# Fitting a nanobody to a DUF3617 family protein

The starting design is a 118-residue nanobody, modelled against the strands of a DUF3617 family protein from Sphingomonas. All structures and binding outcomes here are computed, not measured.

Target: MTGRVRYAFLGVALTAAAPATLLSQIAPGLWEFSGPRNAPVRRVCLREPEVLARVEHQRRNCTQSIVRNDSITAIVDYTCPGAGFGNSKITMLTPRSMRIETQGISGEAPFAYVVQARRIGPCPAH

Starting design: QVQLVETGGGLVQAGGSLRLSCATSGFTYESIVYGWYRQAPGKERELVASIFPFNGTFYADSVKGRFTISRDNAKNTISLEMNSLKPDDTAVYYCNIRWILGGGESNWGQGTQVTVSS

Predicted starting complex, target first:
């Protein structure tokens, strides 16, 4: 009596797409920045993701180095000749909301604070 | 009331070492940048070193690799260890705290003289 049925399950190779990096997930548009404490809420038309890291130096000509950029955390060092530099840690809370810890030198003064950044829609036409 | 008291200055020969200390009191701690500045005769006050609240330090290019800033939260002190001192390091050294809440507020100590002879 040799009627023992053996099943053979072929191993299914599950290929999952790698998670997108945090910086690649930042959508252009109108972003609202809340904080530091007692600061007015700010709205910025964001066209480039690296500008999110440059909270203190948003309107400067800067260069940057990406220290880390995984799916939920980015760490960016940036330098703005004549205006200072910063280090920003961006934590993705949702695809449209980030917590940003930023510190560095602005002009000749140090800075350090936390802001929340949230995409609230498309940039205004004018 | 905020108080910052620097100690540890003095006269030292070139190549020598000093350790500056700053006792801090009279404030609550949130998002504070700690710093050492210096002012040489005839020059503007310049930032020498900082400790940032999010794990980081800054050193001016002129002191990088020779000076070390540190903080002891339990003792409420900020230190500046200065090695391989040069005559160009001669200045009054100031301890500083700055907390950035909308406009930035800085507090300064009285300063301690460091003199490096050749």
């Amino acid at each position: 009596m040799t009627g023992r049925v053996r099943y053979a399950f072929l191993g299914v190779a599950l290929t999952a797409a790698a998670p997108a990096t945090l910086l690649s997930q930042i959508a252009p548009g109108l972003w609202e920045f809340s904080g530091p404490r007692n600061a007015p809420v700010r709205r910025v038309c964001l066209r480039e993701p690296e500008v999110l890291a440059r909270v203190e130096h948003q309107r400067r000509n800067c260069t940057q180095s990406i220290v880390r950029n995984d799916s939920i955390t980015a760490i960016v060092d940036y330098t703005c000749p004549g205006a200072g530099f910063g280090n920003s840690k961006i934590t993705m809370l949702t695809p449209r909301s980030m917590r940003i810890e930023t510190q560095g030198i602005s002009g000749e003064a140090p800075f350090a604070y936390v802001v929340q950044a949230r995409r609230i829609g498309p940039c205004p036409a004018h | 009331q905020v108080q910052l008291v620097e100690t540890g200055g003095g006269l030292v020969q070139a190549g020598g070492s000093l350790r500056l200390s700053c006792a801090t009191s009279g404030f609550t701690y949130e998002s504070i940048v700690y710093g050492w500045y210096r002012q040489a005769p005839g020059k503007e006050r310049e930032l020498v070193a900082s400790i940032f609240p999010f794990n980081g330090t800054f050193y001016a290019d002129s002191v990088k690799g020779r000076f070390t800033i540190s903080r002891d939260n339990a003792k409420n002190t900020i230190s500046l260890e200065m090695n391989s001192l040069k005559p160009d390091d001669t200045a009054v050294y100031y301890c500083n705290i700055r907390w950035i809440l909308g406009g930035g507020e800085s507090n300064w100590g009285q300063g301690t003289q460091v003199t490096v002879s050749s």

Numbering runs sequentially along each chain, not by an antibody scheme. Residues belong to the binder unless marked as the target's.

CDR2 supplies most of the interface. Phe54 lies across target Glu101 to Gln103 and Ala112 to Val114, its backbone hydrogen-bonding to target Gln103. Phe52 meets target Gln103 and Gly104, Pro53 target Ala112, and Phe58 target Phe85 and Ile105. Val33 in CDR1 and Arg98 in CDR3 touch target Pro110, with Arg98 also hydrogen-bonding to its backbone. Ile100 rests on target Tyr113, and framework Glu44 sits near the like-charged target Glu108.

Each mutant is built from and compared with the working design, the best so far, and replaces it only if predicted to bind better.

## 1. Asn55Gln, Gly56Pro, Phe58Leu

Carrying Asn55Gln, Gly56Pro and Phe58Leu, the binder forms a weaker predicted interaction than the working design. Asn55 only grazes target Gln103 and Gly56 has no steady partner, so losing the ring against target Phe85 and Ile105 is one possible cause. The mutant cannot be placed reliably.

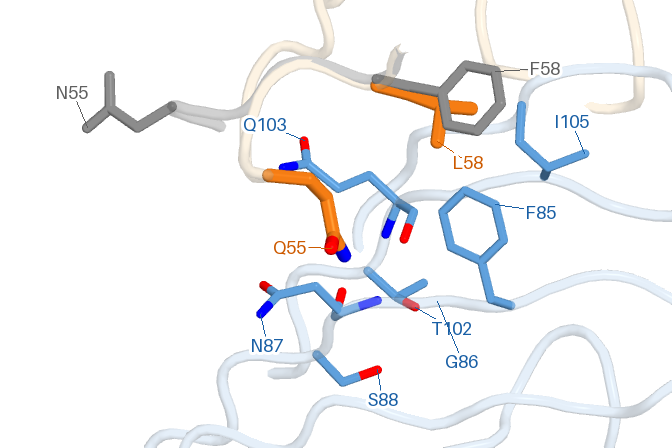
Asn55Gln and Phe58Leu on the earlier pose near target Phe85, Gln103 and Ile105, with old side chains gray, new ones orange and target residues blue. Only one of the repeated predictions is pictured each time, with dashes for its possible hydrogen bonds; the text follows the consensus of the predictions, so the two can differ.

## 2. Ser31Lys, Phe54Asn

Ser31Lys with Phe54Asn is predicted to disfavor binding. Ser31 has no regular contact, while a small polar asparagine probably cannot reproduce the broad packing of Phe54. The new contacts are uncertain.

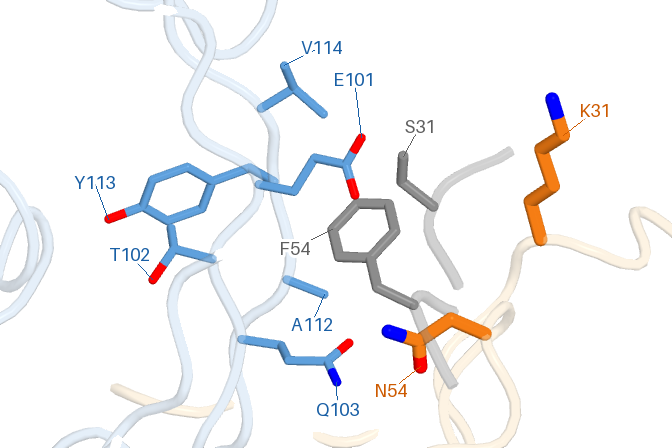
Phe54Asn and Ser31Lys on the earlier pose, with target Gln103 and Tyr113.

## 3. Phe52Thr, Phe58Ile, Gly102Ser

In predicted binding, Phe52Thr, Phe58Ile and Gly102Ser make the binder inferior to the working design. Gly102 merely brushes target Arg37, whereas the two rings cover target Phe85 and Gln103 to Ile105. Smaller side chains may leave gaps, though no dependable pose confirms this.

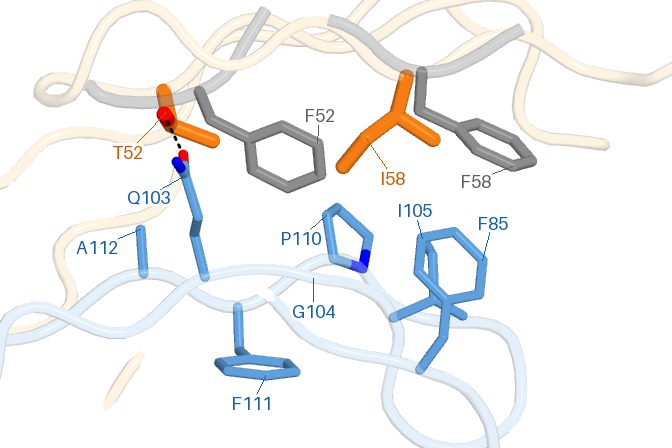
Phe52Thr and Phe58Ile beside target Phe85, Gln103 and Ile105.

## 4. Arg98Leu

With Arg98Leu, computed affinity worsens. The mutant's placement is unresolved, but a leucine side chain cannot donate arginine's hydrogen bond to the backbone of target Pro110, a plausible cost in this pose.

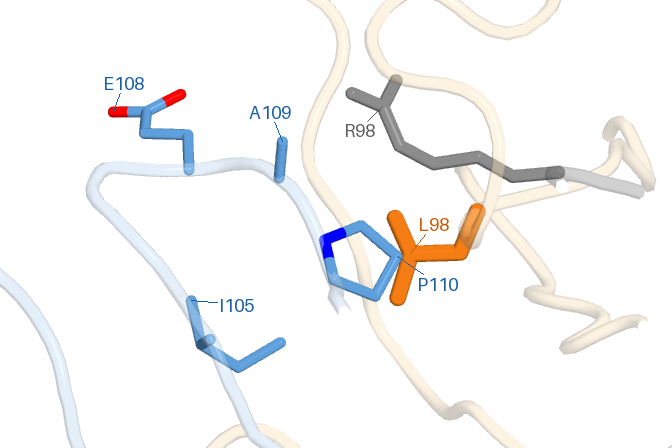
Arg98Leu on the earlier pose, near target Pro110.

## 5. Phe52Asn, Asn55Gly, Phe58Ile

Once Phe52Asn, Asn55Gly and Phe58Ile are introduced, the nanobody is expected to bind more weakly. No clear pose emerges. The rings against target Gln103 and Phe85 are again removed together, suggesting that at least one matters.

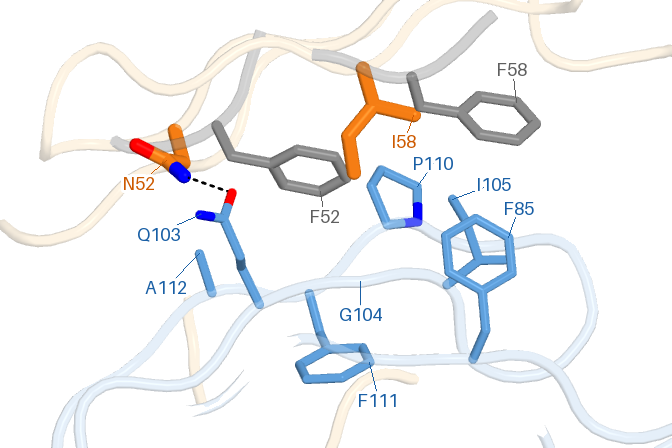
Phe52Asn and Phe58Ile beside target Phe85, Gln103 and Ile105.

## 6. Phe54Val

Carrying Phe54Val, the binder forms a weaker modelled interaction. This isolates position 54: valine is hydrophobic but probably too short to span target Gln103 and Tyr113 as the ring does. Its own contacts are uncertain.

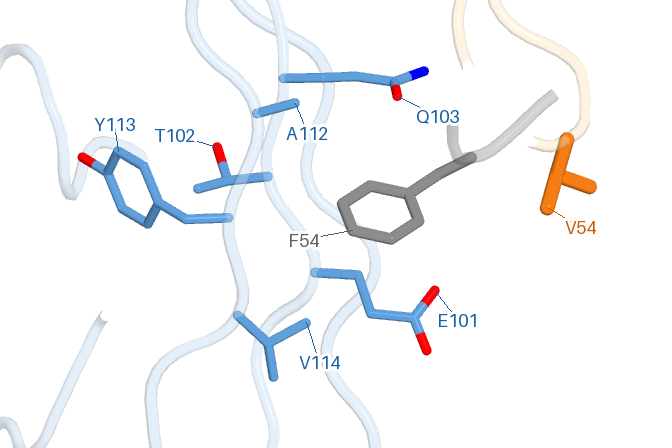
Phe54Val on the earlier pose, near target Gln103 and Tyr113.

## 7. Pro53Val, Arg98Phe

Pro53Val with Arg98Phe disfavors predicted binding. The proline against target Ala112 and the hydrogen-bond donor to target Pro110 are both replaced. The mutant lacks a trustworthy pose, and the two effects cannot be separated.

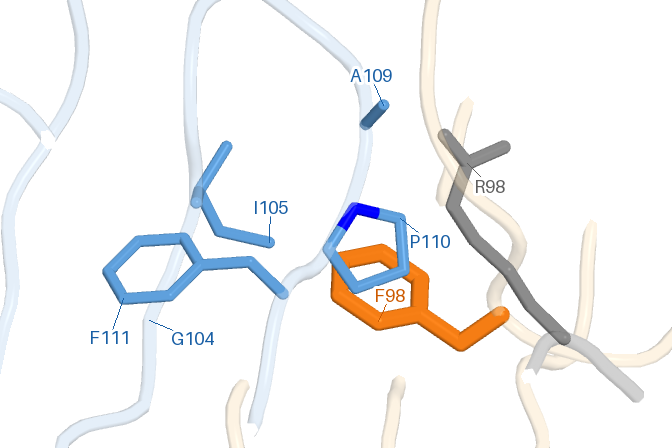
Arg98Phe on the earlier pose, near target Pro110 and Phe111.

## 8. Gly104Ser

In computed binding, Gly104Ser makes the binder superior, and it joins the working design. Neither glycine nor serine at this CDR3 position steadily touches the target, so the contacts do not explain the gain.

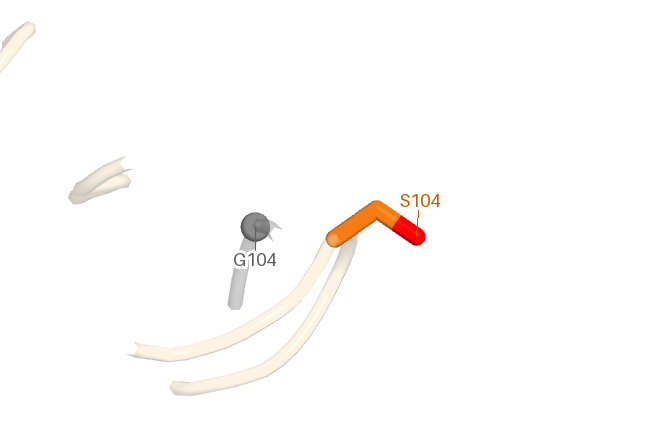
Gly104Ser, with no target residue close enough to draw.

## 9. Leu101Phe

With Leu101Phe, predicted affinity falls. In the working design, Leu101 lies against target loop residues Pro36 and Arg37. Phenylalanine keeps the first but trades the second for target Ala39, perhaps because a rigid ring fits this loop less well.

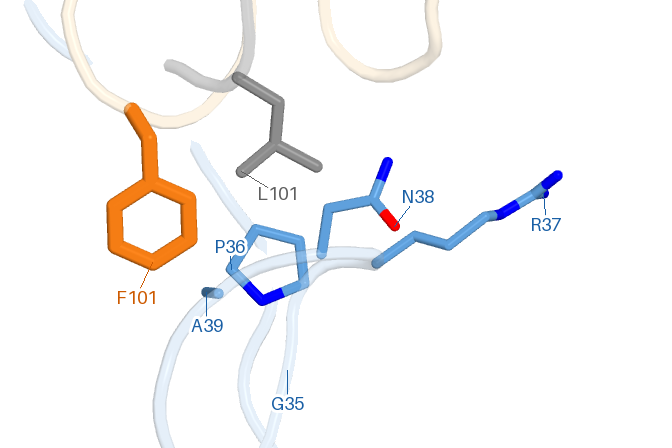
Leu101Phe beside target Pro36, Arg37 and Ala39.

## 10. Pro53Ser, Arg98Ile, Leu101Thr

Once Pro53Ser, Arg98Ile and Leu101Thr are introduced, predicted binding is about the same, so the working design stands. In a shifted pose, Ser53 hydrogen-bonds to target Gln103 and Ile98 covers target Pro110 to Ala112, but Thr101 leaves the target loop. Gains and losses may cancel.

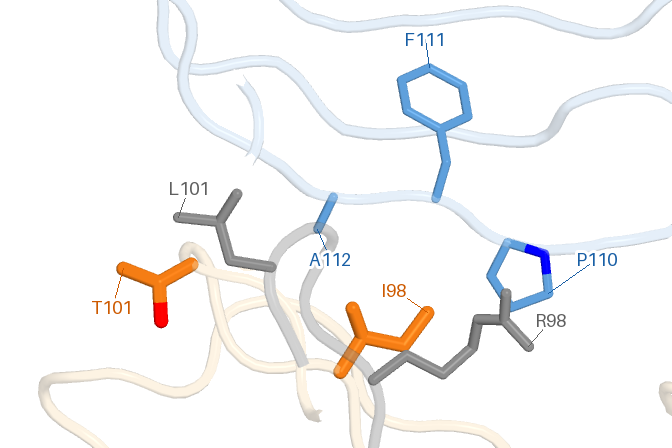
Arg98Ile and Leu101Thr with target Pro110 to Ala112, the old binder overlaid on the new pose.

## 11. Gly56Arg

Carrying Gly56Arg, the binder forms a far weaker predicted interaction. Gly56 has no steady contact to lose, and the mutant cannot be positioned with confidence. A bulky, charged side chain may not suit the present arrangement.

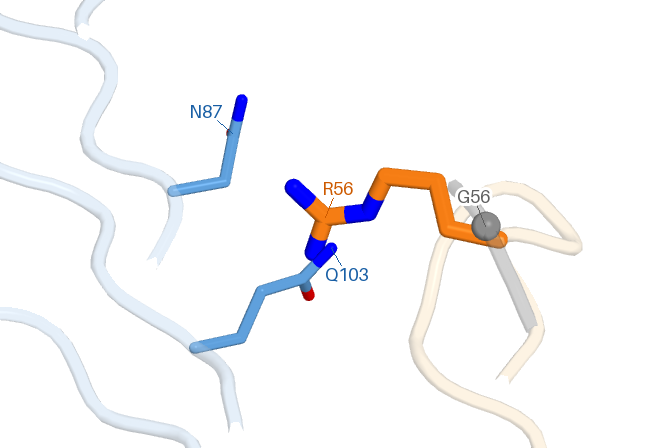
Gly56Arg on the earlier pose, near target Asn87 and Gln103.

## 12. Pro53Asn, Phe58Val, Ile100Tyr

Together, Pro53Asn, Phe58Val and Ile100Tyr strongly disfavor modelled binding. The original residues meet target Ala112, Phe85, Ile105 and Tyr113, so packing may suffer in several places at once. The new geometry is unresolved.

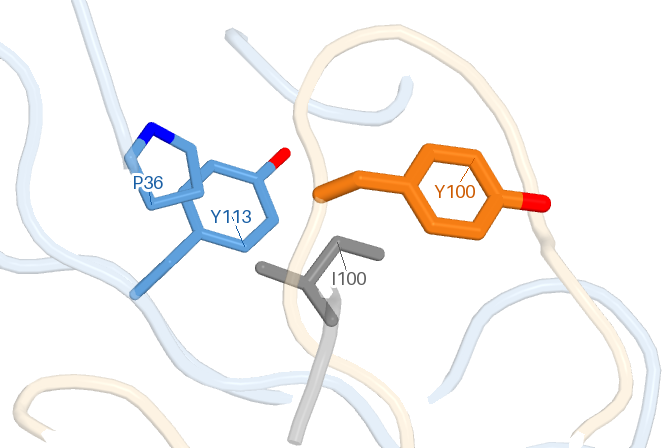
Ile100Tyr beside target Pro36 and Tyr113.

## 13. Gly56Arg, Trp99Pro, Leu101Thr

In predicted binding, Gly56Arg, Trp99Pro and Leu101Thr make the binder superior, and all three are kept. The pose shifts. Position 56, previously unengaged, hydrogen-bonds to target Thr79 and lies against target Phe85, which Phe52 now also reaches. Pro99 grazes target Ala112, and Thr101 gives up the packing on target Pro36 and Arg37. Since Gly56Arg alone is strongly disfavored, the CDR3 mutations may permit a pose that accommodates it.

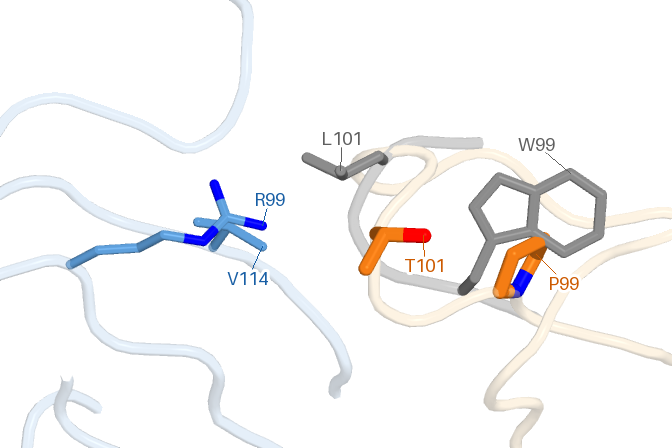
Leu101Thr and Trp99Pro with target Arg99 and Val114, the old binder overlaid on the new pose.

## 14. Arg98Ile

With Arg98Ile, computed affinity drops sharply. Arg98 by now rests on target Phe111 and Ala112, while isoleucine only skims target Gln103 and Ala112. The pose moves and Phe54 loses target Phe85 and Gln103, which a new salt bridge from Arg56 to target Asp77 apparently cannot offset. Mutant 10 tolerates the same mutation, so its cost seems to depend on context.

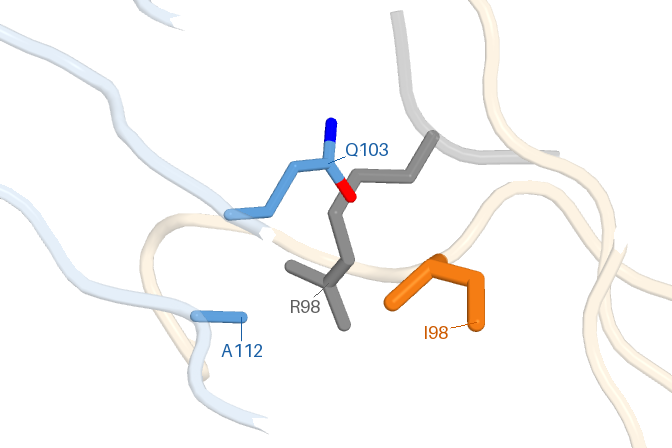
Arg98Ile with target Gln103 and Ala112, the old binder overlaid on the new pose.

## 15. Pro53Ser, Phe58Tyr

Once Pro53Ser and Phe58Tyr are introduced, the nanobody is predicted to bind more tightly, and both carry forward. Proline simply rests on target Gln103, whereas serine hydrogen-bonds to it through backbone and side chain. Tyr58 retains target Phe85 and Ile105 but not Glu108, and Ile100 gains target Glu101 and Tyr113. Either mutation could contribute.

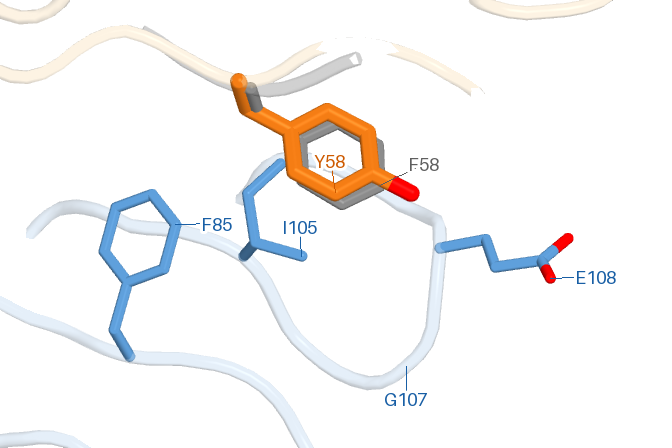
Phe58Tyr beside target Phe85, Ile105 and Glu108.

## 16. Val33Ala, Phe54Met

Carrying Val33Ala and Phe54Met, the binder forms a much weaker computed interaction. Alanine scarcely reaches target Gln103, where valine sits snugly. Methionine abandons the ring's partners, target Phe85, Asn87 and Gln103, for target Val67. Together they probably loosen the center of the interface.

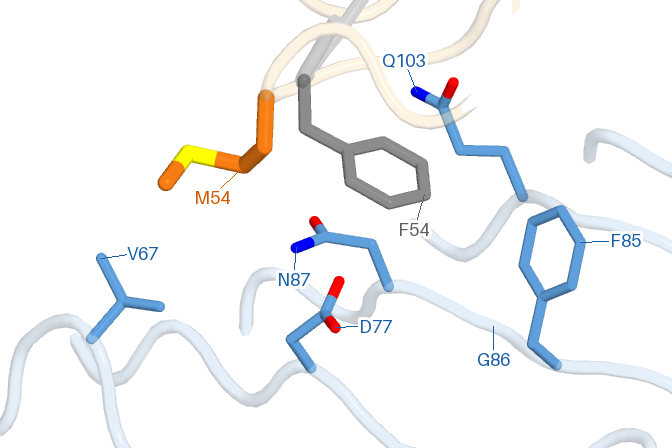
Phe54Met among target Val67, Phe85, Asn87 and Gln103.

## 17. Ser53Phe, Tyr58Phe

In modelled binding, Ser53Phe and Tyr58Phe make the binder inferior. Phe53 keeps the backbone hydrogen bond to target Gln103 but replaces the side-chain bond with packing. Position 58 keeps its partners, so the lost serine hydroxyl is the likelier, though unproven, cause.

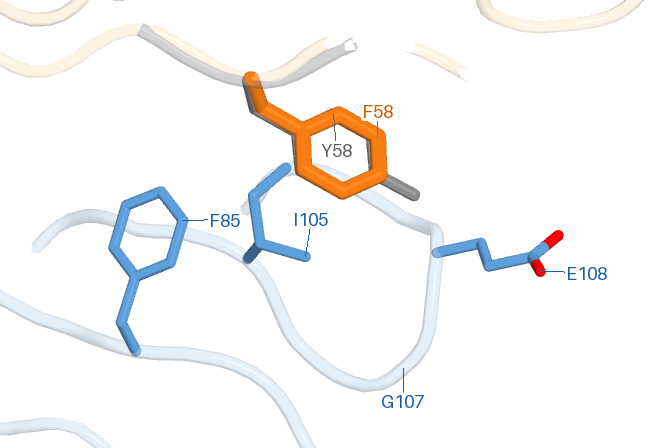
Tyr58Phe beside target Phe85 and Ile105.

## 18. Asn55Gly, Gly102Glu

In predicted binding, Asn55Gly and Gly102Glu make the binder superior, and both are kept. Neither position has a steady contact beforehand, and Gly55 gains none. Glu102 pairs its backbone with that of target Arg37, rests on target Val114 and hydrogen-bonds to target Gln116. Thr101 adds a backbone pairing with target Val114. These bonds plausibly anchor CDR3, though Gly55 may also help.

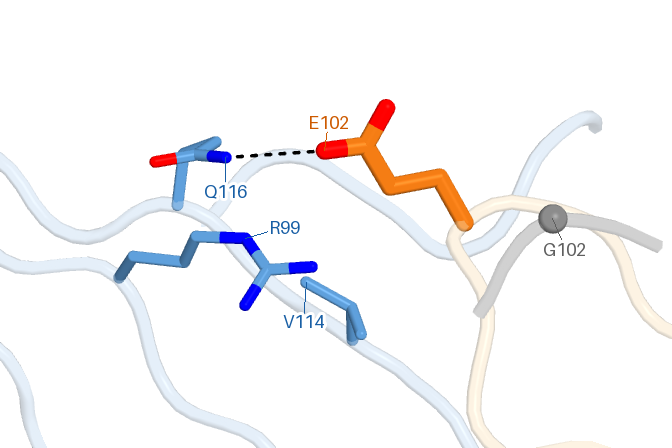
Gly102Glu with target Arg99, Val114 and Gln116, the old binder overlaid on the new pose.

## The resulting design and its interface

Mutant 18 is the best overall, predicted to bind far better than the start. It carries Pro53Ser, Asn55Gly, Gly56Arg, Phe58Tyr, Trp99Pro, Leu101Thr, Gly102Glu and Gly104Ser, and its interface is modelled with confidence.

Final design: QVQLVETGGGLVQAGGSLRLSCATSGFTYESIVYGWYRQAPGKERELVASIFSFGRTYYADSVKGRFTISRDNAKNTISLEMNSLKPDDTAVYYCNIRPITEGSESNWGQGTQVTVSS

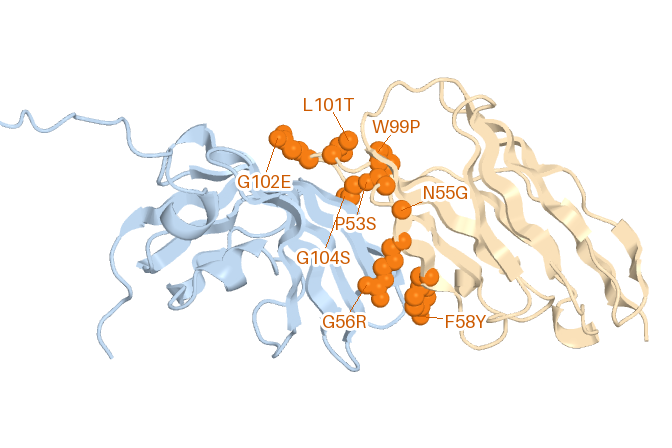
The final complex, with the target pale blue, the binder pale orange and side chains that differ from the start as orange spheres.

The predictions favor an aromatic CDR2: Phe52, Phe54 and Tyr58 together cover target Phe85, Gln103 and Ile105. They also favor a small hydrogen-bonding residue at 53 facing target Gln103, with aliphatic Val33 and Ile100 packing around it. Arginine is preferred at 98, near target Pro110, while arginine at 56 is favored only after arriving with Pro99 and Thr101. In CDR3, Thr101 and Glu102 supply backbone bonds to target Val114 and Arg37, and the glutamate gives target Gln116 a polar partner.

The predictions argue against shrinking Phe54, making position 98 hydrophobic on its own, or placing phenylalanine at 101. Removing the rings at 52 and 58 also looks costly, although that evidence comes only from combined mutations.